# Editing a minibinder against a Bosea ASCH domain-containing protein

The target was an ASCH domain-containing protein from Bosea.

Target sequence: MVAYSFNKRFVEPIATGHPATGVVKRQTIRADRARHARPGELLQIYQGMRTKHCHKIIADPVCVAVEPVRMALAGMCYVHFLGRDQFFHVPRQLDDFARRDGFLHWAELQAFWHAAHPESSDPEARFTGVLICWEPAR

Starting binder sequence: NAREDEQLAEIAELSQGSPEIKQFRERAVRAFNRIVAAVRGRSAAVRRRTRQRARRQLISDVRHFLRSHGKPLKIPDSQ

Predicted starting complex, target first:
């Protein structure tokens, strides 16, 4: 079982859906590391992990996919799903992806990434990591 | 370098006849041109390094896109 911590901005998108789009956030993008979830494992989804205000956002969901991704977040933007060798690069594709990730649209996702990772505002920078997807346990 | 010139020529050739591949390539070229333009006032060494790096990134992005559309480059990357 693997735990993931989220910024408070994602609590409502994860729990009930984004107030402007209605889309429920069921995915996260993380840096590659030794231990991520595997399909079929339960996830623990927290706000404020390792703080005194730590709490679960939803009942433990099931991981349904973990796939390697590469992203370009400035200049020519895209999301490249490395395992299935597919690109999202057209504005509607990028906006749809951003909404699934808990944002209003791609521009808001970009701003969040540029603020959290200033290097991502470099048009030559590429982020490589994993996309982790979940569904309610049922 | 000469290998990168050949890769760019192959990219241009493979982009013909596919509007989506042509559009992706054109967007990548525009991004390259903006990167090069941003260093126009810098030293010759900085301009050269930036152009070389941005060119490799352009080739890498379009190579991966072409492969995802069943059109892998025949000219391989080299050290």
């Amino acid at each position: 079982m693997v735990a993931y911590s989220f910024n408070k901005r994602f609590v409502e998108p994860i729990a009930t859906g984004h107030p402007a789009t209605g889309v429920v956030k069921r995915q996260t993008i993380r840096a590659d590391r030794a231990r991520h979830a595997r399909p079929g494992e339960l996830l623990q989804i927290y706000q404020g992990m390792r703080t005194k205000h730590c709490h679960k956002i939803i009942a433990d969901p099931v991981c349904v996919a973990v796939e390697p991704v590469r992203m370009a977040l400035a200049g020519m933007c895209y999301v490249h799903f490395l395992g299935r060798d597919q690109f999202f690069h057209v504005p509607r594709q990028l906006d749809d992806f951003a909404r699934r990730d808990g944002f209003l649209h791609w521009a808001e996702l970009q701003a969040f990434w540029h603020a959290a990772h200033p290097e991502s505002s470099d048009p030559e920078a590429r982020f490589t990591g994993v996309l982790i997807c979940w569904e309610p346990a049922r | 370098n000469a290998r990168e010139d050949e890769q760019l020529a192959e990219i241009a050739e493979l982009s013909q006849g596919s509007p989506e591949i042509k559009q992706f390539r054109e967007r990548a070229v525009r991004a390259f041109n903006r990167i090069v333009a941003a260093v126009r006032g810098r030293s010759a060494a900085v301009r050269r390094r930036t152009r070389q790096r941005a060119r490799r990134q352009l080739i890498s992005d379009v190579r991966h896109f072409l492969r995802s559309h069943g059109k892998p480059l025949k000219i391989p990357d080299s050290q």

Every structure and every verdict on binding here came from prediction, and none was measured.

## F65L

With F65L, the binder was predicted to rank far below the starting design, the first incumbent. F65, on helix 3, had rested against the target's F87 and H89, and with leucine the complex could not be modelled with confidence. Leucine is hydrophobic too, so the loss probably reflected a need for the broad, flat ring against those aromatic neighbours.

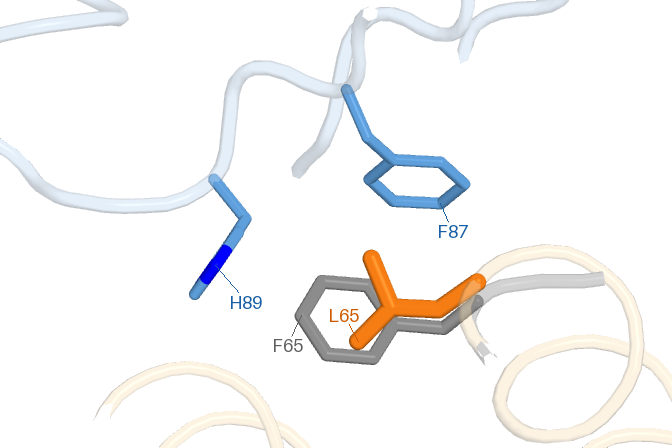
F65L beside the target's F87 and H89, with the old side chain gray, the new one orange and target residues blue. In every panel, a dashed line is a polar contact in that particular model; some don't hold up in repeat predictions, and the text doesn't count them.

## I35R

The I35R edit boosted predicted affinity. On helix 2, isoleucine had touched only the target's loop residue P123. Arginine kept that contact, reached on to E124 and formed a salt bridge with it, a plausible source of the gain. Elsewhere, the binder's Q23 and R27 settled against the target's H89, while E20 and F65 lost their hold on it and R67 lost its salt bridge to the target's D85. This design became the incumbent.

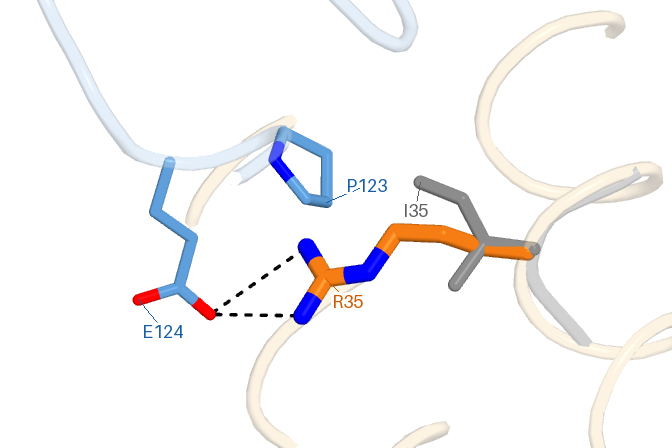
I35R with the target's P123 and E124, the old binder laid onto the new pose.

## R34K

R34K seemed neutral for predicted binding. This helix 2 arginine had only grazed the target's G75, and lysine made no lasting contact, so there was apparently little to lose. The incumbent kept R34.

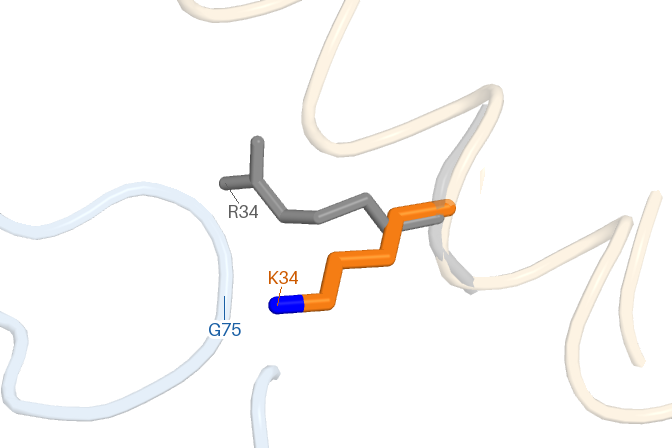
R34K near the target's G75.

## R35M

Taken alone, R35M was predicted to bind far less tightly than the incumbent. Methionine still lay along the target's P123 and E124 but could not form the salt bridge, and the binder's Q23 came away from the target's H89. With both isoleucine and methionine trailing arginine, the charge seemed to matter more than simply covering the loop.

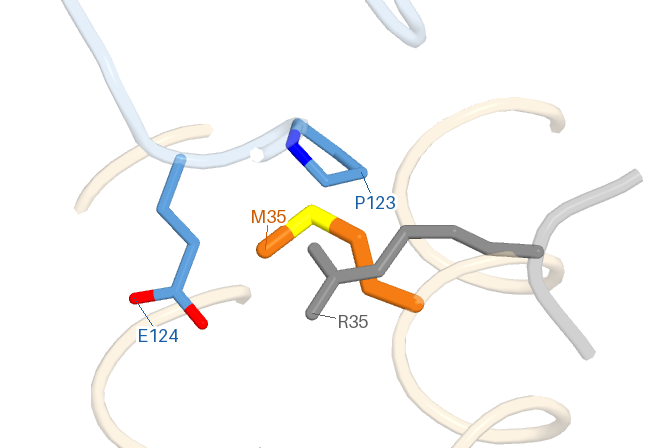
R35M against the target's P123 and E124.

## A28S

For A28S, predicted binding moved neither up nor down. The helix 2 alanine had touched the target's M76, whereas serine found no steady partner and the binder adopted a different pose. The contacts did not explain why that cost nothing, and A28 was retained.

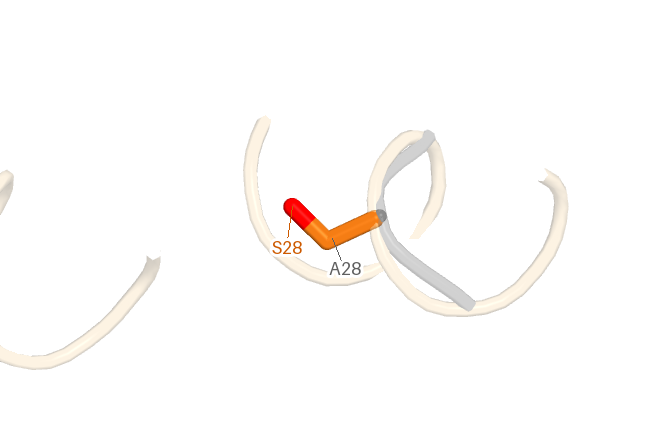
A28S, with the old binder laid onto the new pose and no target residue close enough to draw.

## R27H

Where R27H was made, modelled affinity slipped. From helix 2, arginine had lain against the target's M76, H89 and V90, hydrogen-bonding to both the backbone and the side chain of H89. Histidine preserved all of this except the V90 contact, and the binder's R34 gained a hydrogen bond to the backbone of the target's G75. So modest a change offered no clear reason for the drop, and arginine stayed.

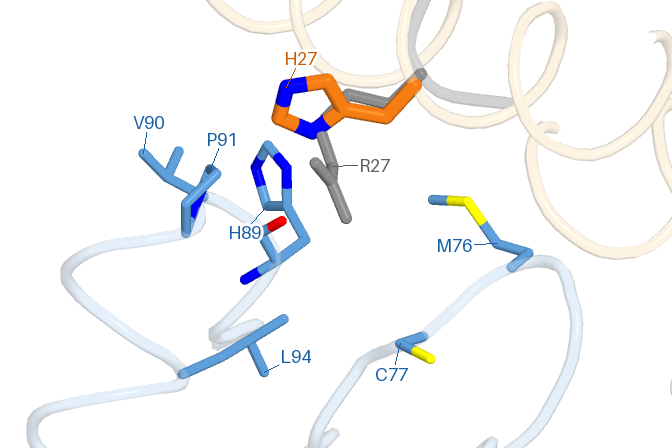
R27H among the target's M76, C77, H89, V90, P91 and L94.

## R27K

With R27K, the design likely ranked below the incumbent as a binder. Lysine kept the target's M76 and the hydrogen bond to the H89 backbone, but gave up the H89 side chain and V90. Nearby, the binder's F65 regained H89 as Q23 left it, and R35 lay less closely against the target's E124. The missing hydrogen bond may have contributed, although histidine had kept it and also fallen short. Positive charge alone evidently could not stand in for arginine.

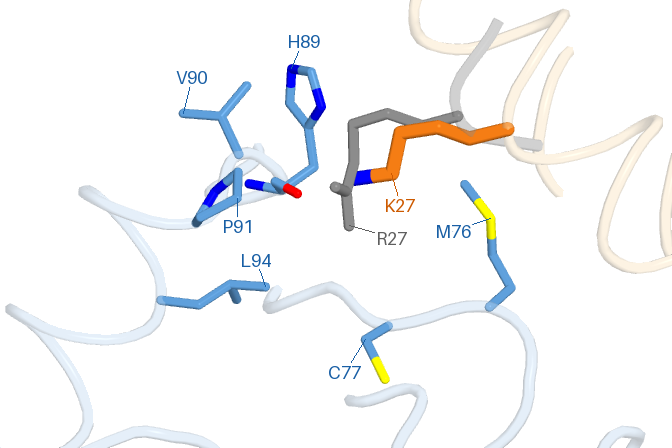
R27K among the target's M76, C77, H89, V90, P91 and L94.

## H64D

The H64D edit raised predicted affinity. On helix 3, histidine had hydrogen-bonded to the target's R70, and aspartate made a salt bridge there. The binder's E20 and F65 re-engaged the target's H89 as Q23 withdrew, and the binder's F24 came against the target's Y78. The benefit could have come from the charge pair, or from a smaller side chain letting the helices seat better. D64 joined R35 in the incumbent.

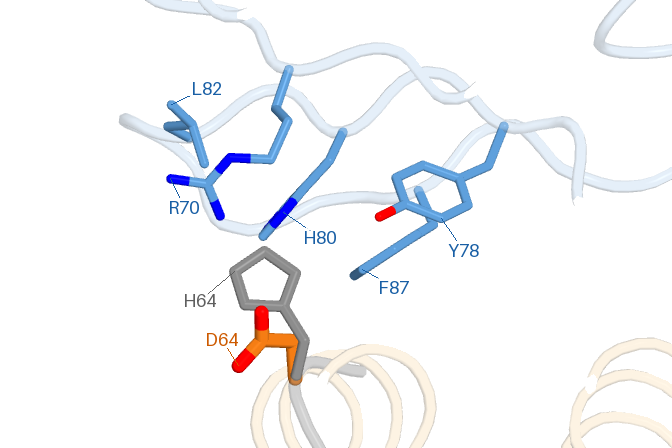
H64D with the target's R70, Y78, H80, L82 and F87.

## E20A

E20A appeared to hurt predicted binding badly. The helix 2 glutamate had hydrogen-bonded to the target's H89. With alanine the pose shifted, leaving position 20 just brushing the target's E124, and the binder's F24 and A28 lost the target's Y78 and M76, respectively. The glutamate may therefore have helped hold helix 2 in register.

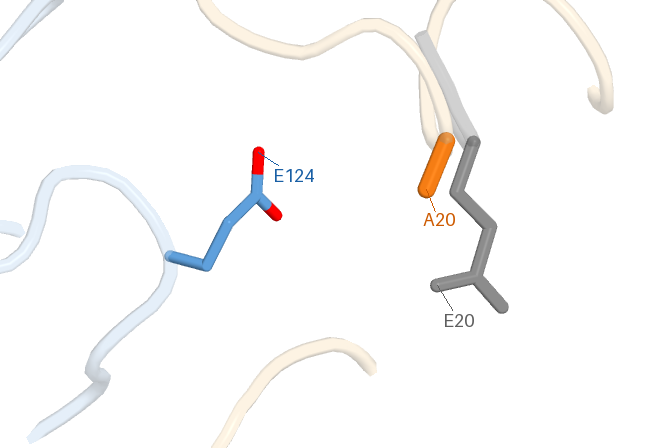
E20A near the target's E124, the old binder laid onto the new pose.

## E20L

On its own, E20L was expected to bind less tightly than the incumbent. Leucine restored bulk but could not hydrogen-bond to the target's H89, and in a different pose it lay against the target's E124. Size did not seem to replace the polar contact, so E20 remained.

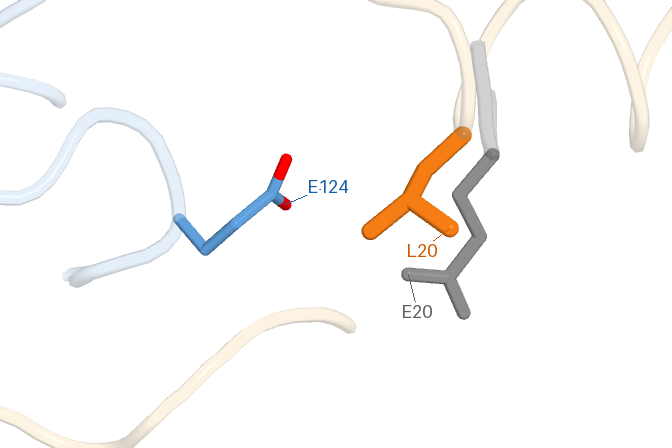
E20L against the target's E124, the old binder laid onto the new pose.

## D61V

For D61V, the predicted direction was sharply downward. This helix 3 aspartate had nestled against the target's Y78, hydrogen-bonded to it and formed a salt bridge with the target's R126. Valine offered only nonpolar contact with Y78 and F87. The damage spread, as the binder's E20, F24 and Q57 lost the target's H89, Y78 and R126, respectively. A carboxylate serving both tyrosine and arginine probably organized this part of the interface.

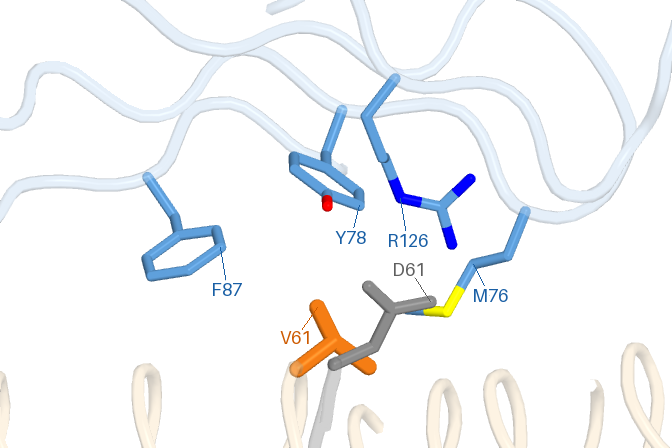
D61V with the target's M76, Y78, F87 and R126.

## R27Q

Once R27Q was made, modelled affinity climbed. Glutamine kept the contact with the target's M76 and the hydrogen bond to the H89 side chain, while shedding arginine's backbone hydrogen bond and its close fit against H89. Fewer contacts did not account for a better result. Perhaps a flexible, neutral amide suited the site better than a charge or a rigid ring, though histidine and lysine had been tried before D64 was present. The incumbent now carried Q27, R35 and D64.

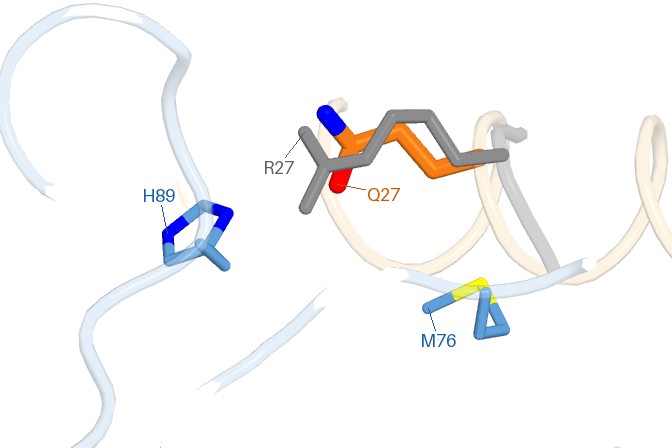
R27Q with the target's M76 and H89.

## K71R

With K71R, the design was predicted to rank alongside the incumbent. Position 71 sat in a binder loop, and neither side chain made steady contact with the target, which presumably explained the indifference. The edit was not carried forward.

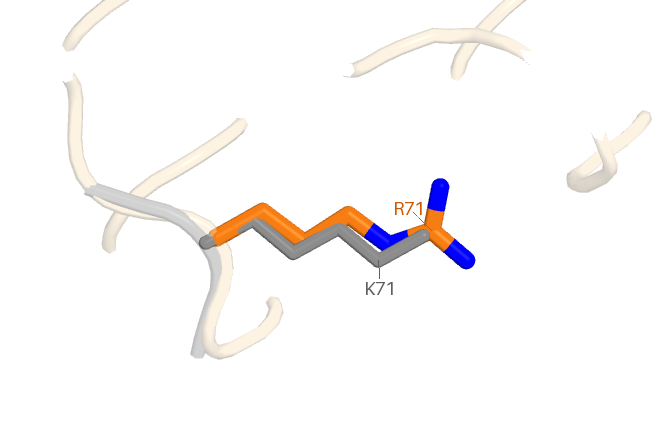
K71R, with no target residue close enough to draw.

## Q57L

The Q57L edit spared predicted affinity. Leucine lay against the target's E124 and R126 just as the helix 3 glutamine had, suggesting that this position supplied surface contact and did not depend on its amide. With nothing gained, Q57 stayed.

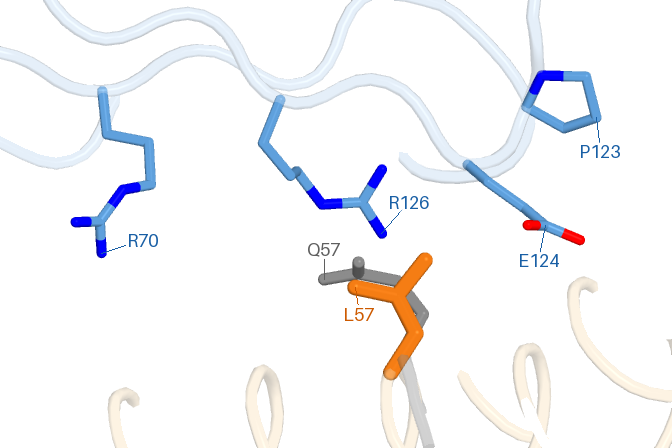
Q57L with the target's R70, P123, E124 and R126.

## D64P

D64P looked very damaging to predicted binding. Aspartate had paired with the target's R70 and touched F87. With proline the binder took another pose, in which residue 64 met the target's M76 and made backbone hydrogen bonds to Y78 and R126. Proline lacks the amide hydrogen that a helix relies on, so distortion of helix 3 was a likely cause.

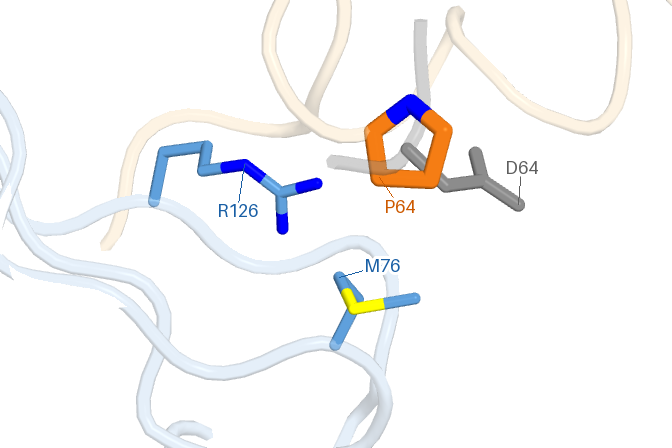
D64P with the target's M76 and R126, the old binder laid onto the new pose.

## D64A

By itself, D64A was predicted to bind about as tightly as the incumbent. Alanine lost the salt bridge to the target's R70 but still touched F87, and the binder's Q23 returned to the target's H89. The salt bridge thus looked dispensable, and the earlier gain may have owed much to removing histidine. The incumbent kept D64.

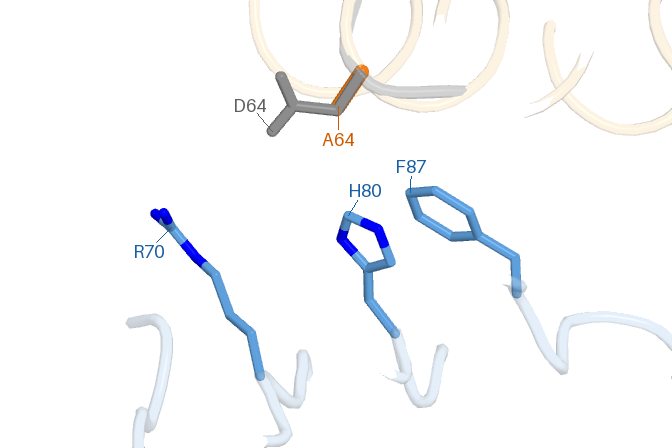
D64A with the target's R70, H80 and F87.

## D61L

Under D61L, predicted binding went steeply down. Leucine touched the target's M76, Y78 and F87, but forfeited the hydrogen bond to Y78 and the salt bridge to R126. The binder's Q57 gained a hydrogen bond to the backbone of the target's E124, while F24, A28 and A31 on helix 2 lost the target's Y78, M76 and G75, respectively. As with valine, hydrophobic contact seemed a poor trade for the carboxylate.

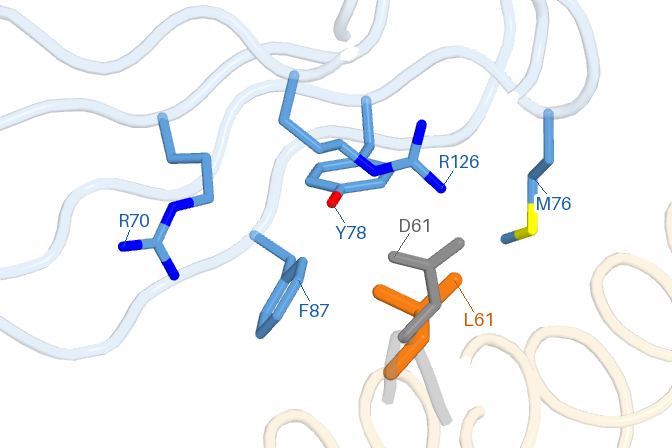
D61L with the target's R70, M76, Y78, F87 and R126.

## E20R

When E20R was made, computed affinity fell. The hydrogen bond to the target's H89 disappeared, arginine found no stable partner, and the pose changed. Small, hydrophobic and positive replacements had now all moved the binder, supporting a role for glutamate in positioning it.

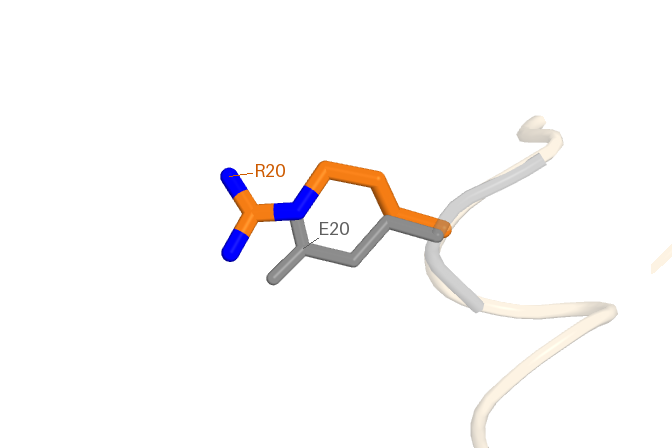
E20R, with the old binder laid onto the new pose and no target residue close enough to draw.

## S68D

With S68D, the predicted binding ranked far below the incumbent's. The helix 3 serine had fitted against the target's D85 and F87. Aspartate left both and, in a different pose, only skimmed the target's R70. Repulsion from D85 was the likely cause, perhaps compounded by the extra bulk.

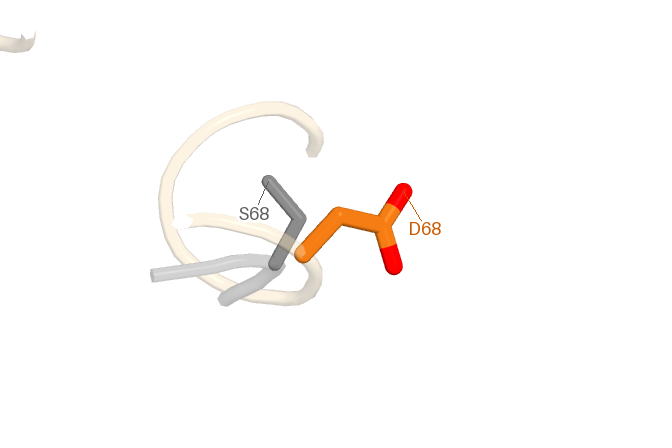
S68D, with the old binder laid onto the new pose and no target residue close enough to draw.

## The design with R27Q, I35R and H64D

The best design overall combined R27Q, I35R and H64D. It was predicted to bind far better than the starting design, and its interface was modelled with confidence.

Final binder sequence: NAREDEQLAEIAELSQGSPEIKQFREQAVRAFNRRVAAVRGRSAAVRRRTRQRARRQLISDVRDFLRSHGKPLKIPDSQ

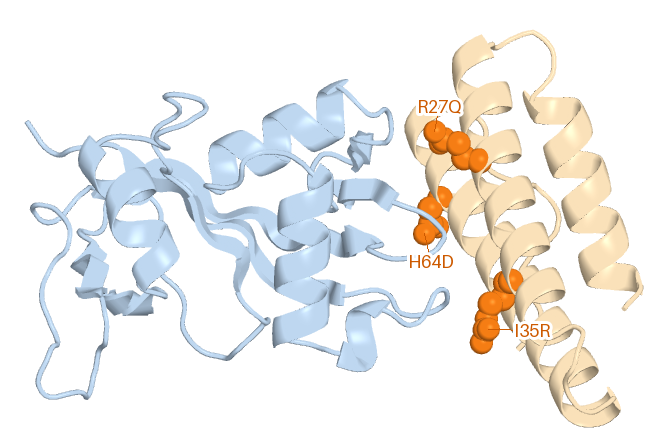
The final complex, with the target pale blue, the binder pale orange and the side chains that differ from the start as orange spheres.

The predictions favored a binder whose helices 2 and 3 covered the target's M76, Y78, F87 and H89, with well-matched polar groups around them. The binder's F24 touched that whole patch, though it was never varied, and position 65 preferred an aromatic ring against F87 and H89. The clearest polar preferences were aspartate at 61 for the target's Y78 and R126, arginine at 35 for E124, and glutamate at 20 for H89. Glutamine did best at 27, beside M76 and H89. Position 64 accepted a small residue, aspartate or alanine, while the edits tried at 28, 34, 57 and 71 made little difference.

The same predictions argued against hydrophobic replacements at 20, 35 and 61, arginine at 20, histidine or lysine at 27, leucine at 65, proline at 64 within helix 3, and an acid at 68, next to the target's D85.